Q: The target is an RNase III domain-containing protein from Candidate phyla bacteria, and the sequence shown may be only one domain of it. Target sequence: MSYIRQAFYHPSYTNEQGWDRTKSNEVLEYLGDAVYELIVRKIIWERYPDKDEGWQTQKKNEFTNQRFQAELSRRNHLTDNLHLGRGEEMSGGKDKDSILAQTLEALVGAIFLEYGYDYTEELLKRMLDEYLGSGEDRN
The binder is a 72-residue minibinder. Starting sequence: QLTPVEIAKRMAKRNPKLAKLIKKALELESEEDMEDVIFLLSLIMNASVRGSGDSSDEDIEDYEEFKKAAKQ

Structure prediction before any mutation:
Amino acid sequence: MSYIRQAFYHPSYTNEQGWDRTKSNEVLEYLGDAVYELIVRKIIWERYPDKDEGWQTQKKNEFTNQRFQAELSRRNHLTDNLHLGRGEEMSGGKDKDSILAQTLEALVGAIFLEYGYDYTEELLKRMLDEYLGSGEDRN
Amino acid sequence: QLTPVEIAKRMAKRNPKLAKLIKKALELESEEDMEDVIFLLSLIMNASVRGSGDSSDEDIEDYEEFKKAAKQ
Repeated sequence: MSYIRQAFYHPSYTNEQGWDRTKSNEVLEYLGDAVYELIVRKIIWERYPDKDEGWQTQKKNEFTNQRFQAELSRRNHLTDNLHLGRGEEMSGGKDKDSILAQTLEALVGAIFLEYGYDYTEELLKRMLDEYLGSGEDRN
Repeated sequence: QLTPVEIAKRMAKRNPKLAKLIKKALELESEEDMEDVIFLLSLIMNASVRGSGDSSDEDIEDYEEFKKAAKQ
């Protein structure tokens, strides 16, 4: 099973299947949380070199909060491939911001492991582009 | 009728930076990885057509055609 496929296996599903816990997306989310954060911080650093640390932190938080990550997951149709256990699915798990944000970070971790940092950064930059202001906001 | 991969390659010819992402996605080595390739291409193409006002009408049409081809 590829890391990309693993990113779509929520622990509720793998528990029901009796799979080893390392086959769920939880371990990919662990890695992806750090990778996603780093990439977003680097994007903000590069786009707003004249802004201080406090400003850059507030801007970064706009793209790293759970609600935004869930929106990005929906925008990219990540739920179409998501495997949830029956209880989680029946409780509307595919609409829960926490699960959608987890799925995004797990996918970022998976892409990082398969293709490396530079590929992951370029892809995430493109996914974020519609939400980032143009350079025109600086003048 | 074009395959999803052929459509993605056509879009890549117009977009040099996109071509790098697509080329790397296509380096998956087995036919059993084709679902992963199509998923990653869909992700790349979706992100590209939604990014600002820079998307061409041809790119939007290619993504719509890609989605239809990938359904089969």
Where does the binder sit?

A: On a mostly helical face of the target, using its own helices 2 and 3. Binder F39 reaches a greasy patch made by target I4, F8, L78 and L107. Binder L40 and K24 lie against target Y115 and Y119, while L21 covers Y119, E122 and R126 and bonds to Y119 through its backbone. L43 rests on target N76 and M127, and N46 hydrogen-bonds to N76 and to the backbone of R75. Charge matters at the edges: binder D36 pairs with target R5, and binder R50 pairs with target E130 although target R75, also positive, is close by. Structures and binding effects alike are computed estimates, not yet tested by experiment.

Q: The first candidate is A25->G + F39->M + R50->F. A25 is in helix 2, the others in helix 3. How does it compare with the starting design?

A: It is predicted to bind more weakly, so the start remains the running best. M39 touches target F8 and N81 but leaves I4, L78 and L107. F50 still covers R75 but cannot pair with E130. G25 gains a backbone hydrogen bond to Y115, yet the unchanged N46 loses both of its bonds. Lost greasy contact and lost charge pairing probably both contribute, though the replacements can't be separated.

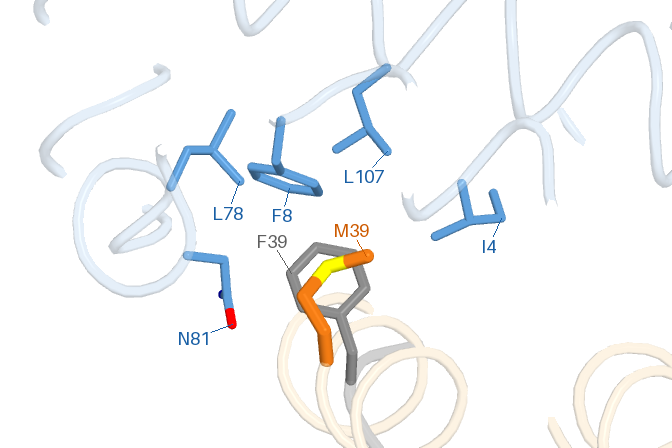
F39->M beside target I4, F8, L78, N81 and L107, with the old side chain gray, the new one orange and the target blue. The close-ups each come from a single predicted structure, whose polar contacts are dashed; some don't hold up in repeat predictions, and the text doesn't count them.

Q: Next, from the same start, comes E32->R + R50->L + S52->T. Positions 32 and 52 are in loops. What changes?

A: Very little: it is predicted to bind about as tightly, and the running best stays. E32 used its backbone to bond with target R5, whereas R32 forms a salt bridge with target E114. L50 keeps its contact with R75 and gives up the pairing with E130. Residue 52 only grazes D129 in either form. Gains and losses may simply offset each other.

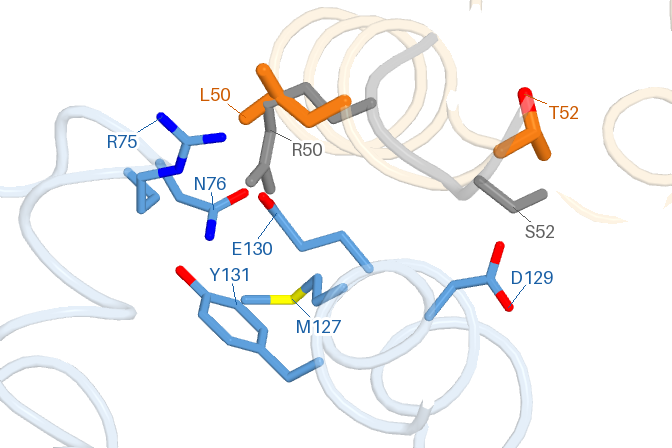
R50->L and S52->T near target R75, N76, M127, D129, E130 and Y131.

Q: What about L43->Q + R50->Y, both in helix 3?

A: This candidate is predicted to bind far more weakly and is not kept. The model no longer places the binder dependably, so the new contacts can't be read. Before, L43 rested on target N76 and M127, and R50 paired with E130. A polar glutamine may suit the leucine's greasy surroundings poorly, but Y50 arrives at the same time and could share the blame.

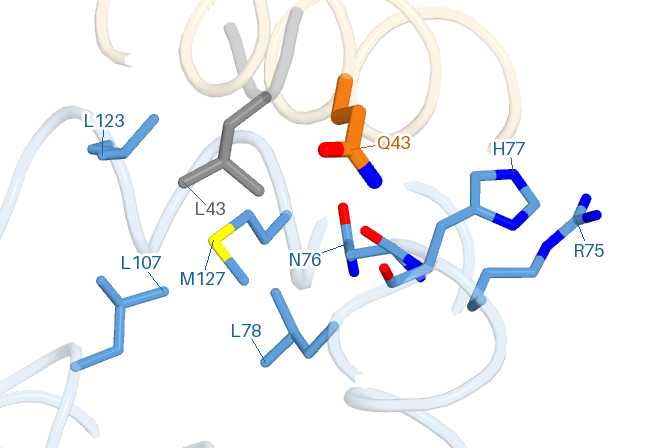
L43->Q laid onto the earlier design's pose, near target R75, N76, H77, L78, L107, L123 and M127.

Q: And L21->F + D33->Y + R50->L, which touches helix 2, the loop after it and helix 3?

A: The result is predicted to bind more weakly than the running best, which is unchanged. F21 keeps the backbone bond to Y119 and even adds contact with target L123. Y33 now lies on S2, where D33 only brushed R5. L50 loses the salt bridge to E130, a possible cost, but the same replacement appeared in the candidate that came out level, so it is not a full explanation.

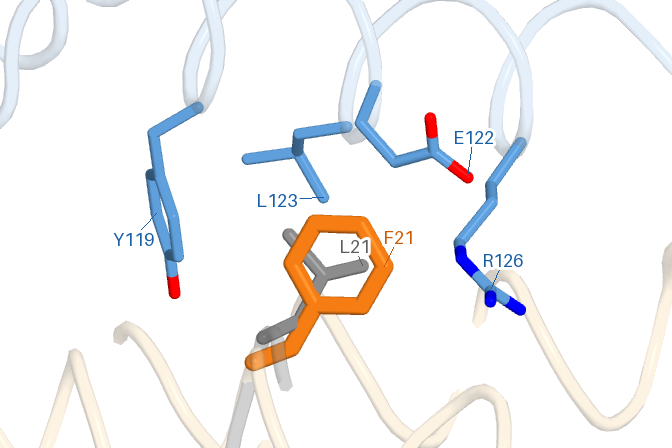
L21->F near target Y119, E122, L123 and R126.

Q: Now A25->W + R50->Q. A25 lies close to target Y115 and Y119 with only slight contact. Does a large aromatic there pay?

A: Not in this pairing, which is predicted to bind far more weakly; the start still leads. W25 does lie on Y119, but neighboring L21 loses both its backbone bond and its packing there, and K24 loses Y115. Q50 hydrogen-bonds to R75 without pairing with E130. The likeliest reading is that the bulk of tryptophan crowds out better contacts.

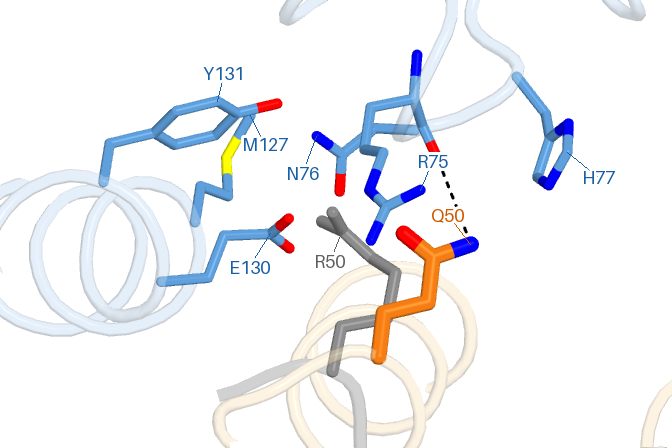
R50->Q near target R75, N76, H77, M127, E130 and Y131.

Q: The next candidate is E32->Y + L40->W. L40, in helix 3, rests on target Y115 and Y119. What happens?

A: It is predicted to bind far more weakly, so neither replacement is carried forward. W40 keeps Y115 and reaches I4 but gives up Y119. Y32 gains a hydrogen bond to E114 and contact with S2, losing the backbone bond to R5. F39 also trades L78 for N81. Tryptophan may be too large for position 40, though Y32 could be responsible instead.

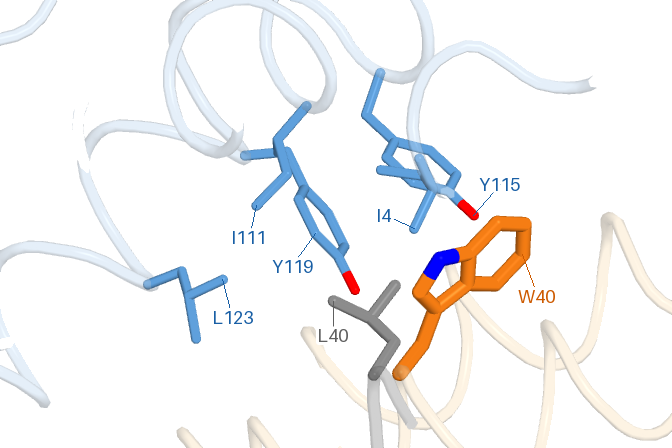
L40->W near target I4, I111, Y115, Y119 and L123.

Q: Consider L28->R + F39->W. L28, in helix 2, only grazes target Y115. Is there an effect?

A: None to speak of: this one is predicted to bind about as tightly, and the start stays in front. R28 forms a salt bridge with target E114 and covers Y115, as its positive charge would suggest. W39 touches the same four residues as F39 did: I4, F8, L78 and L107. The contacts don't explain why the added salt bridge brings no predicted gain.

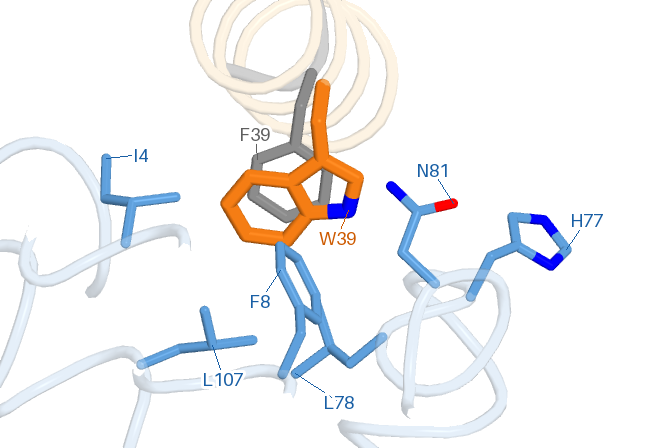
F39->W near target I4, F8, H77, L78, N81 and L107.

Q: Then L18->K + K24->Q + L43->M, two positions in helix 2 and one in helix 3?

A: The candidate is predicted to bind far more weakly and is dropped. K18 loses L18's slight contact with target R126, and Q24 keeps Y119 but not Y115. M43 exchanges N76 for L107 while holding M127. Elsewhere, L21 leaves R126 and R50 leaves R75. Putting a positive lysine near positive R126 is a plausible drawback, but three replacements came together.

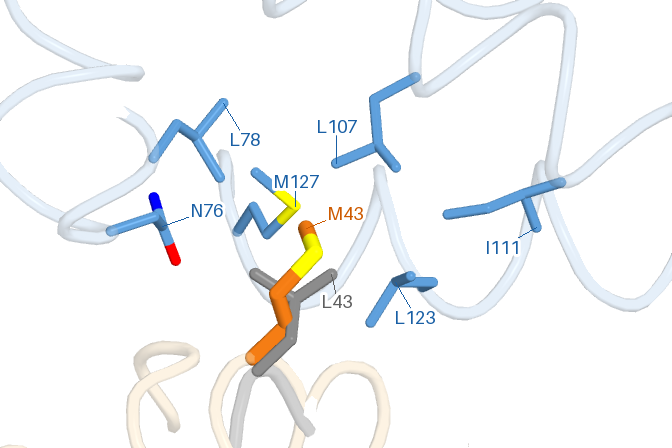
L43->M near target N76, L78, L107, I111, L123 and M127.

Q: Next is L28->K + E64->K. E64 is in helix 4, away from the target. How does it fare?

A: It is predicted to bind more tightly and becomes the running best, carrying both replacements forward. K28 still covers target Y115 and adds a hydrogen bond to the backbone of E114. Lysine's positive charge also suits a spot beside a glutamate. Residue 64 has no steady target contact before or after, so K28 is the likelier source of the gain, though this is not isolated.

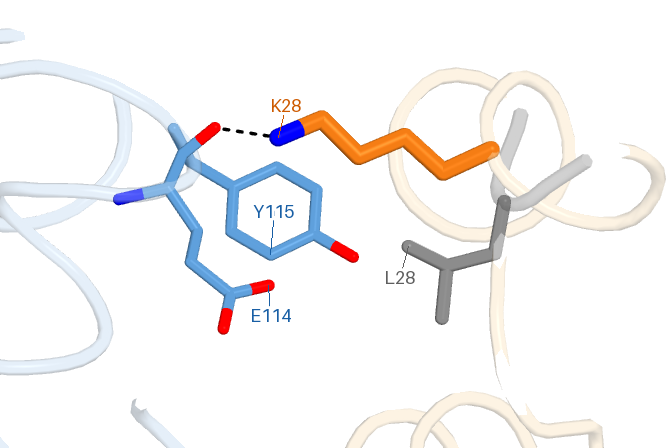
L28->K near target E114 and Y115.

Q: Building on that, L21->G + I44->Y + N46->S changes one position in helix 2 and two in helix 3. What follows?

A: A large loss: it is predicted to bind far more weakly, and the K28 and K64 design stays in front. G21 keeps only slight contact with Y119, where L21 had a backbone bond and broad packing. S46 makes none of N46's hydrogen bonds to R75 and N76. Y44 newly covers Y119, L123 and R126, evidently without making up the difference. The loss of leucine's greasy side chain probably matters.

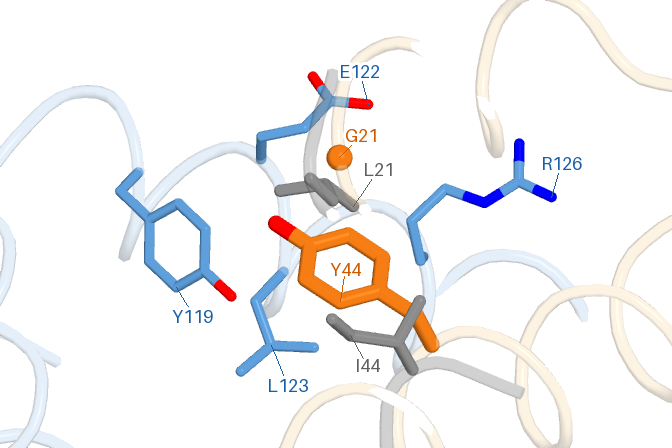
L21->G and I44->Y near target Y119, E122, L123 and R126.

Q: What of L18->K + L21->P, both in helix 2, where L18 now rests on target R126?

A: Again it is predicted to bind far more weakly, and the running best stands. K18 hardly meets R126, and like charges there would be expected to repel. P21 keeps the backbone bond to Y119 and contact with R126 but loses its packing on Y119 and E122. Proline also tends to disrupt helices, so either replacement could be to blame.

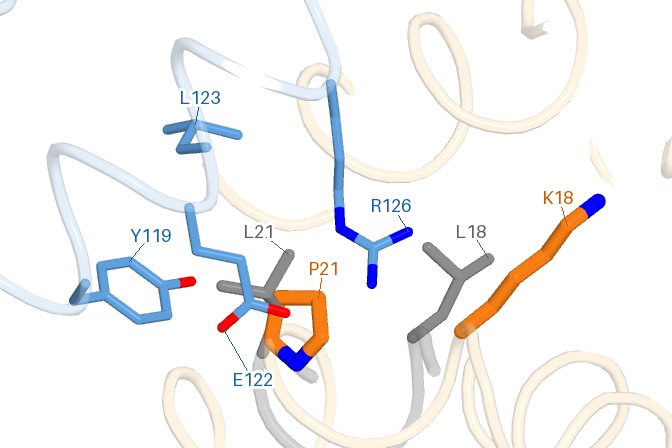
L21->P and L18->K near target Y119, E122, L123 and R126.

Q: And K24->I + A25->R + E32->M, around the end of helix 2 and the loop beyond?

A: This too is predicted to bind far more weakly and is set aside. I24 keeps Y119 but loses Y115. R25 hydrogen-bonds to Y115 and lies against it, while M32 makes only slight contact with I4, E114 and Y115. D36 loses its packing on I4. New contacts at 25 do not rescue the candidate, perhaps because a long charged side chain fits poorly there.

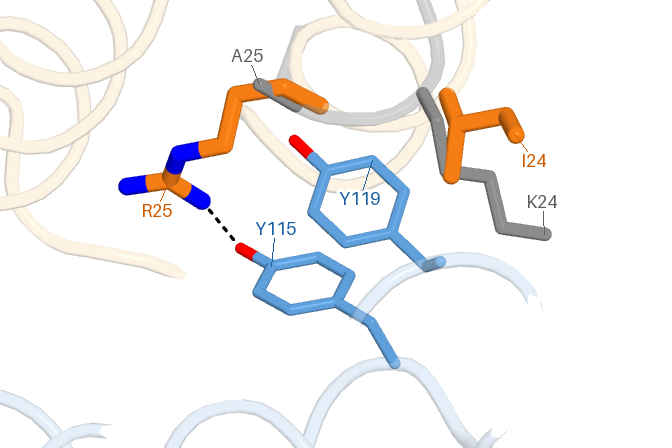
K24->I and A25->R near target Y115 and Y119.

Q: Now K28->L + R50->I, which returns position 28 to its original leucine. What is the verdict?

A: It is predicted to bind more weakly, so K28 and R50 are retained. L28 still covers Y115 but can't make lysine's hydrogen bond to the backbone of E114. I50 keeps its contact with R75, and the unchanged K17 loses a backbone bond to R126. Removing the positive charge beside E114 is a reasonable suspect, with I50 a possible partner.

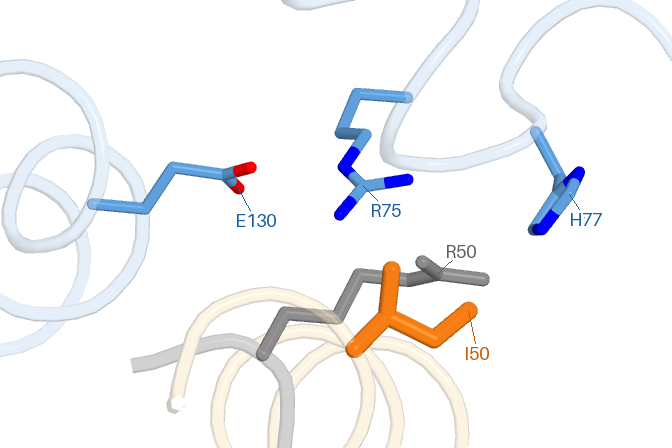
R50->I near target R75, H77 and E130.

Q: The next candidate is L18->E + D33->E + S48->H. L18 covers target R126, D33 pairs with target R5, and S48 has no steady contact. How does it do?

A: It is predicted to bind more tightly and becomes the running best, so E18, E33 and H48 are carried forward. E18 forms a salt bridge with R126, an opposite-charge match that is the most visible gain. E33 loses the pairing with R5, K17 loses its backbone bond to R126, and H48 still touches nothing steadily. E18 probably helps, but no candidate tests it alone.

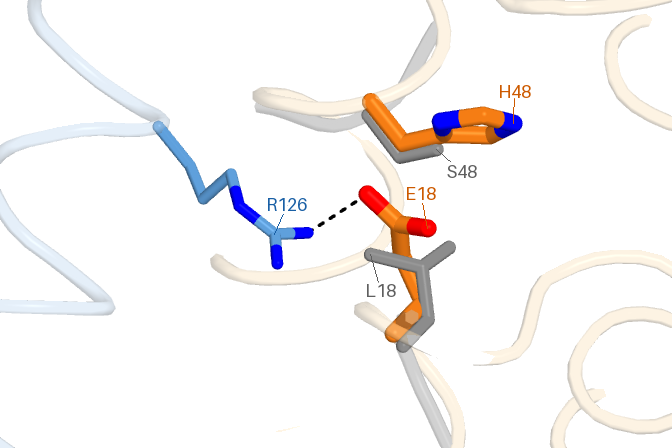
L18->E and S48->H near target R126.

Q: Against that design, what does L21->I + L43->F do, given that both residues are already greasy?

A: It is predicted to bind far more weakly, and both leucines stay. I21 keeps the backbone bond to Y119 and adds R126 to its contacts. F43 gains L78 and L107, keeps N76 and L123, and loses M127. On paper these contacts look as good as before, so they don't explain the drop.

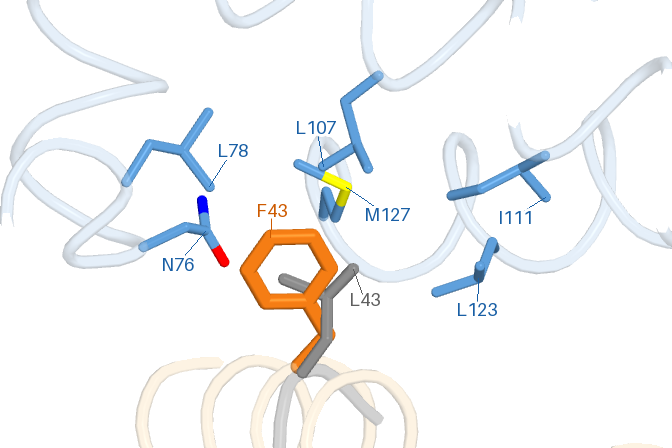
L43->F near target N76, L78, L107, I111, L123 and M127.

Q: Then E18->Y + F39->H, one replacement on each helix?

A: The prediction is far weaker binding, and the candidate is rejected. Y18 lies on R126 but gives up the salt bridge. H39 touches only N81, whereas F39 reached I4, F8, L78 and L107. A more polar ring probably suits that greasy patch badly, with the lost charge pair as a second possible cost.

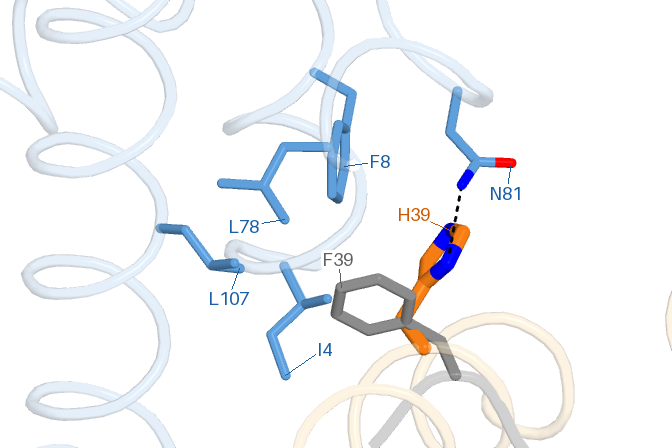
F39->H near target I4, F8, L78, N81 and L107.

Q: Consider E18->Y + R50->W + S52->K, where S52 hydrogen-bonds to target D129. Better or worse?

A: Worse: it is predicted to bind more weakly, leaving the running best in place. Y18 again swaps the salt bridge for packing on R126. W50 bonds to R75 through its backbone but loses its side-chain packing there. K52 lies against D129 and E130, a sensible charge match, yet F39 loses L78. Losing the E18 pairing may outweigh what K52 adds.

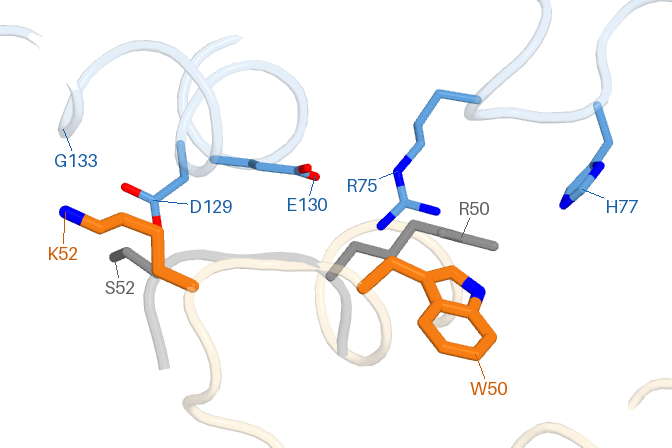
S52->K and R50->W near target R75, H77, D129, E130 and G133.

Q: What about A25->V + E32->L + F39->L, from the same running best?

A: It is predicted to bind more tightly and takes over as the running best. V25 grazes Y115 and Y119 just as A25 did. L32 gives up the backbone bond to R5 for slight contact with S2, I4 and Y115. L39 keeps F8 and L107 but not I4 or L78. Around them, L21 regains R126, E33 meets R5 and E35 bonds to N81, although D36 loses S2. Those neighboring gains may explain the improvement, but no single replacement can be credited.

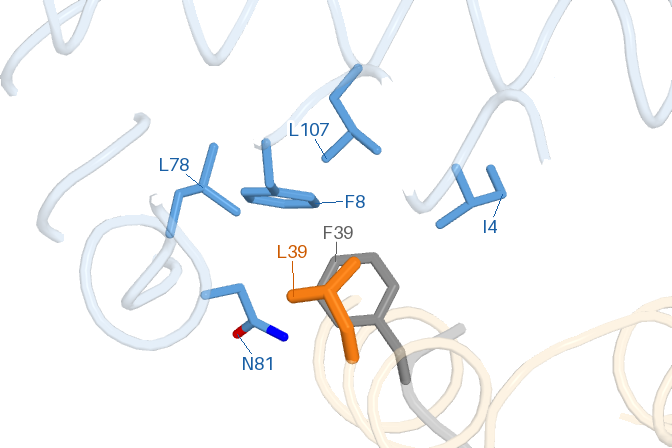
F39->L near target I4, F8, L78, N81 and L107.

Q: Which design finishes ahead overall?

A: That same one. It carries L18->E + A25->V + L28->K + E32->L + D33->E + F39->L + S48->H + E64->K and is predicted to bind far more tightly than the start. Final sequence: QLTPVEIAKRMAKRNPKEAKLIKKVLEKESELEMEDVILLLSLIMNAHVRGSGDSSDEDIEDYKEFKKAAKQ

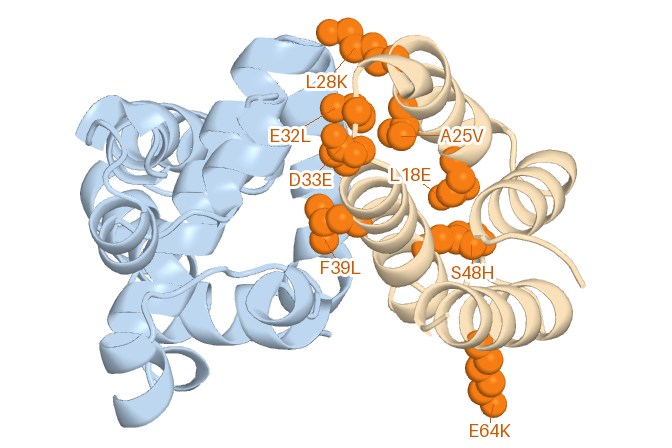
The whole final complex, with the target pale blue, the binder pale orange and the side chains that differ from the start as orange spheres.

Q: So what does this target want from a binder?

A: The predictions favor a greasy core with matched charges around it. Leucine is favored at 21, against target Y119 and E122, and at 43, near N76 and L123; every replacement tried at either lost ground, always in company. Position 39 wants a greasy side chain facing F8 and L107: leucine appears in the best design, tryptophan came out level, and histidine fell far behind. L40 and K24 are best kept against Y115 and Y119, and N46 for its bonds to R75 and N76, though each rests on only one or two tests.

At the edges, the predictions favor negative E18 facing R126 and positive K28 facing E114, with acidic residues near R5. Position 25 seems to prefer something small or modest, such as alanine or valine, over tryptophan or arginine. No replacement of R50 brought a gain, so keeping it is the safer choice despite nearby R75. Position 32 is unsettled: leucine appears in the best design, but similarly greasy methionine sat in a far weaker one.

What to avoid is lysine at 18 beside R126, glycine or proline at 21, and polar side chains in the greasy patch. Because replacements always came in groups, these are leads to test one at a time.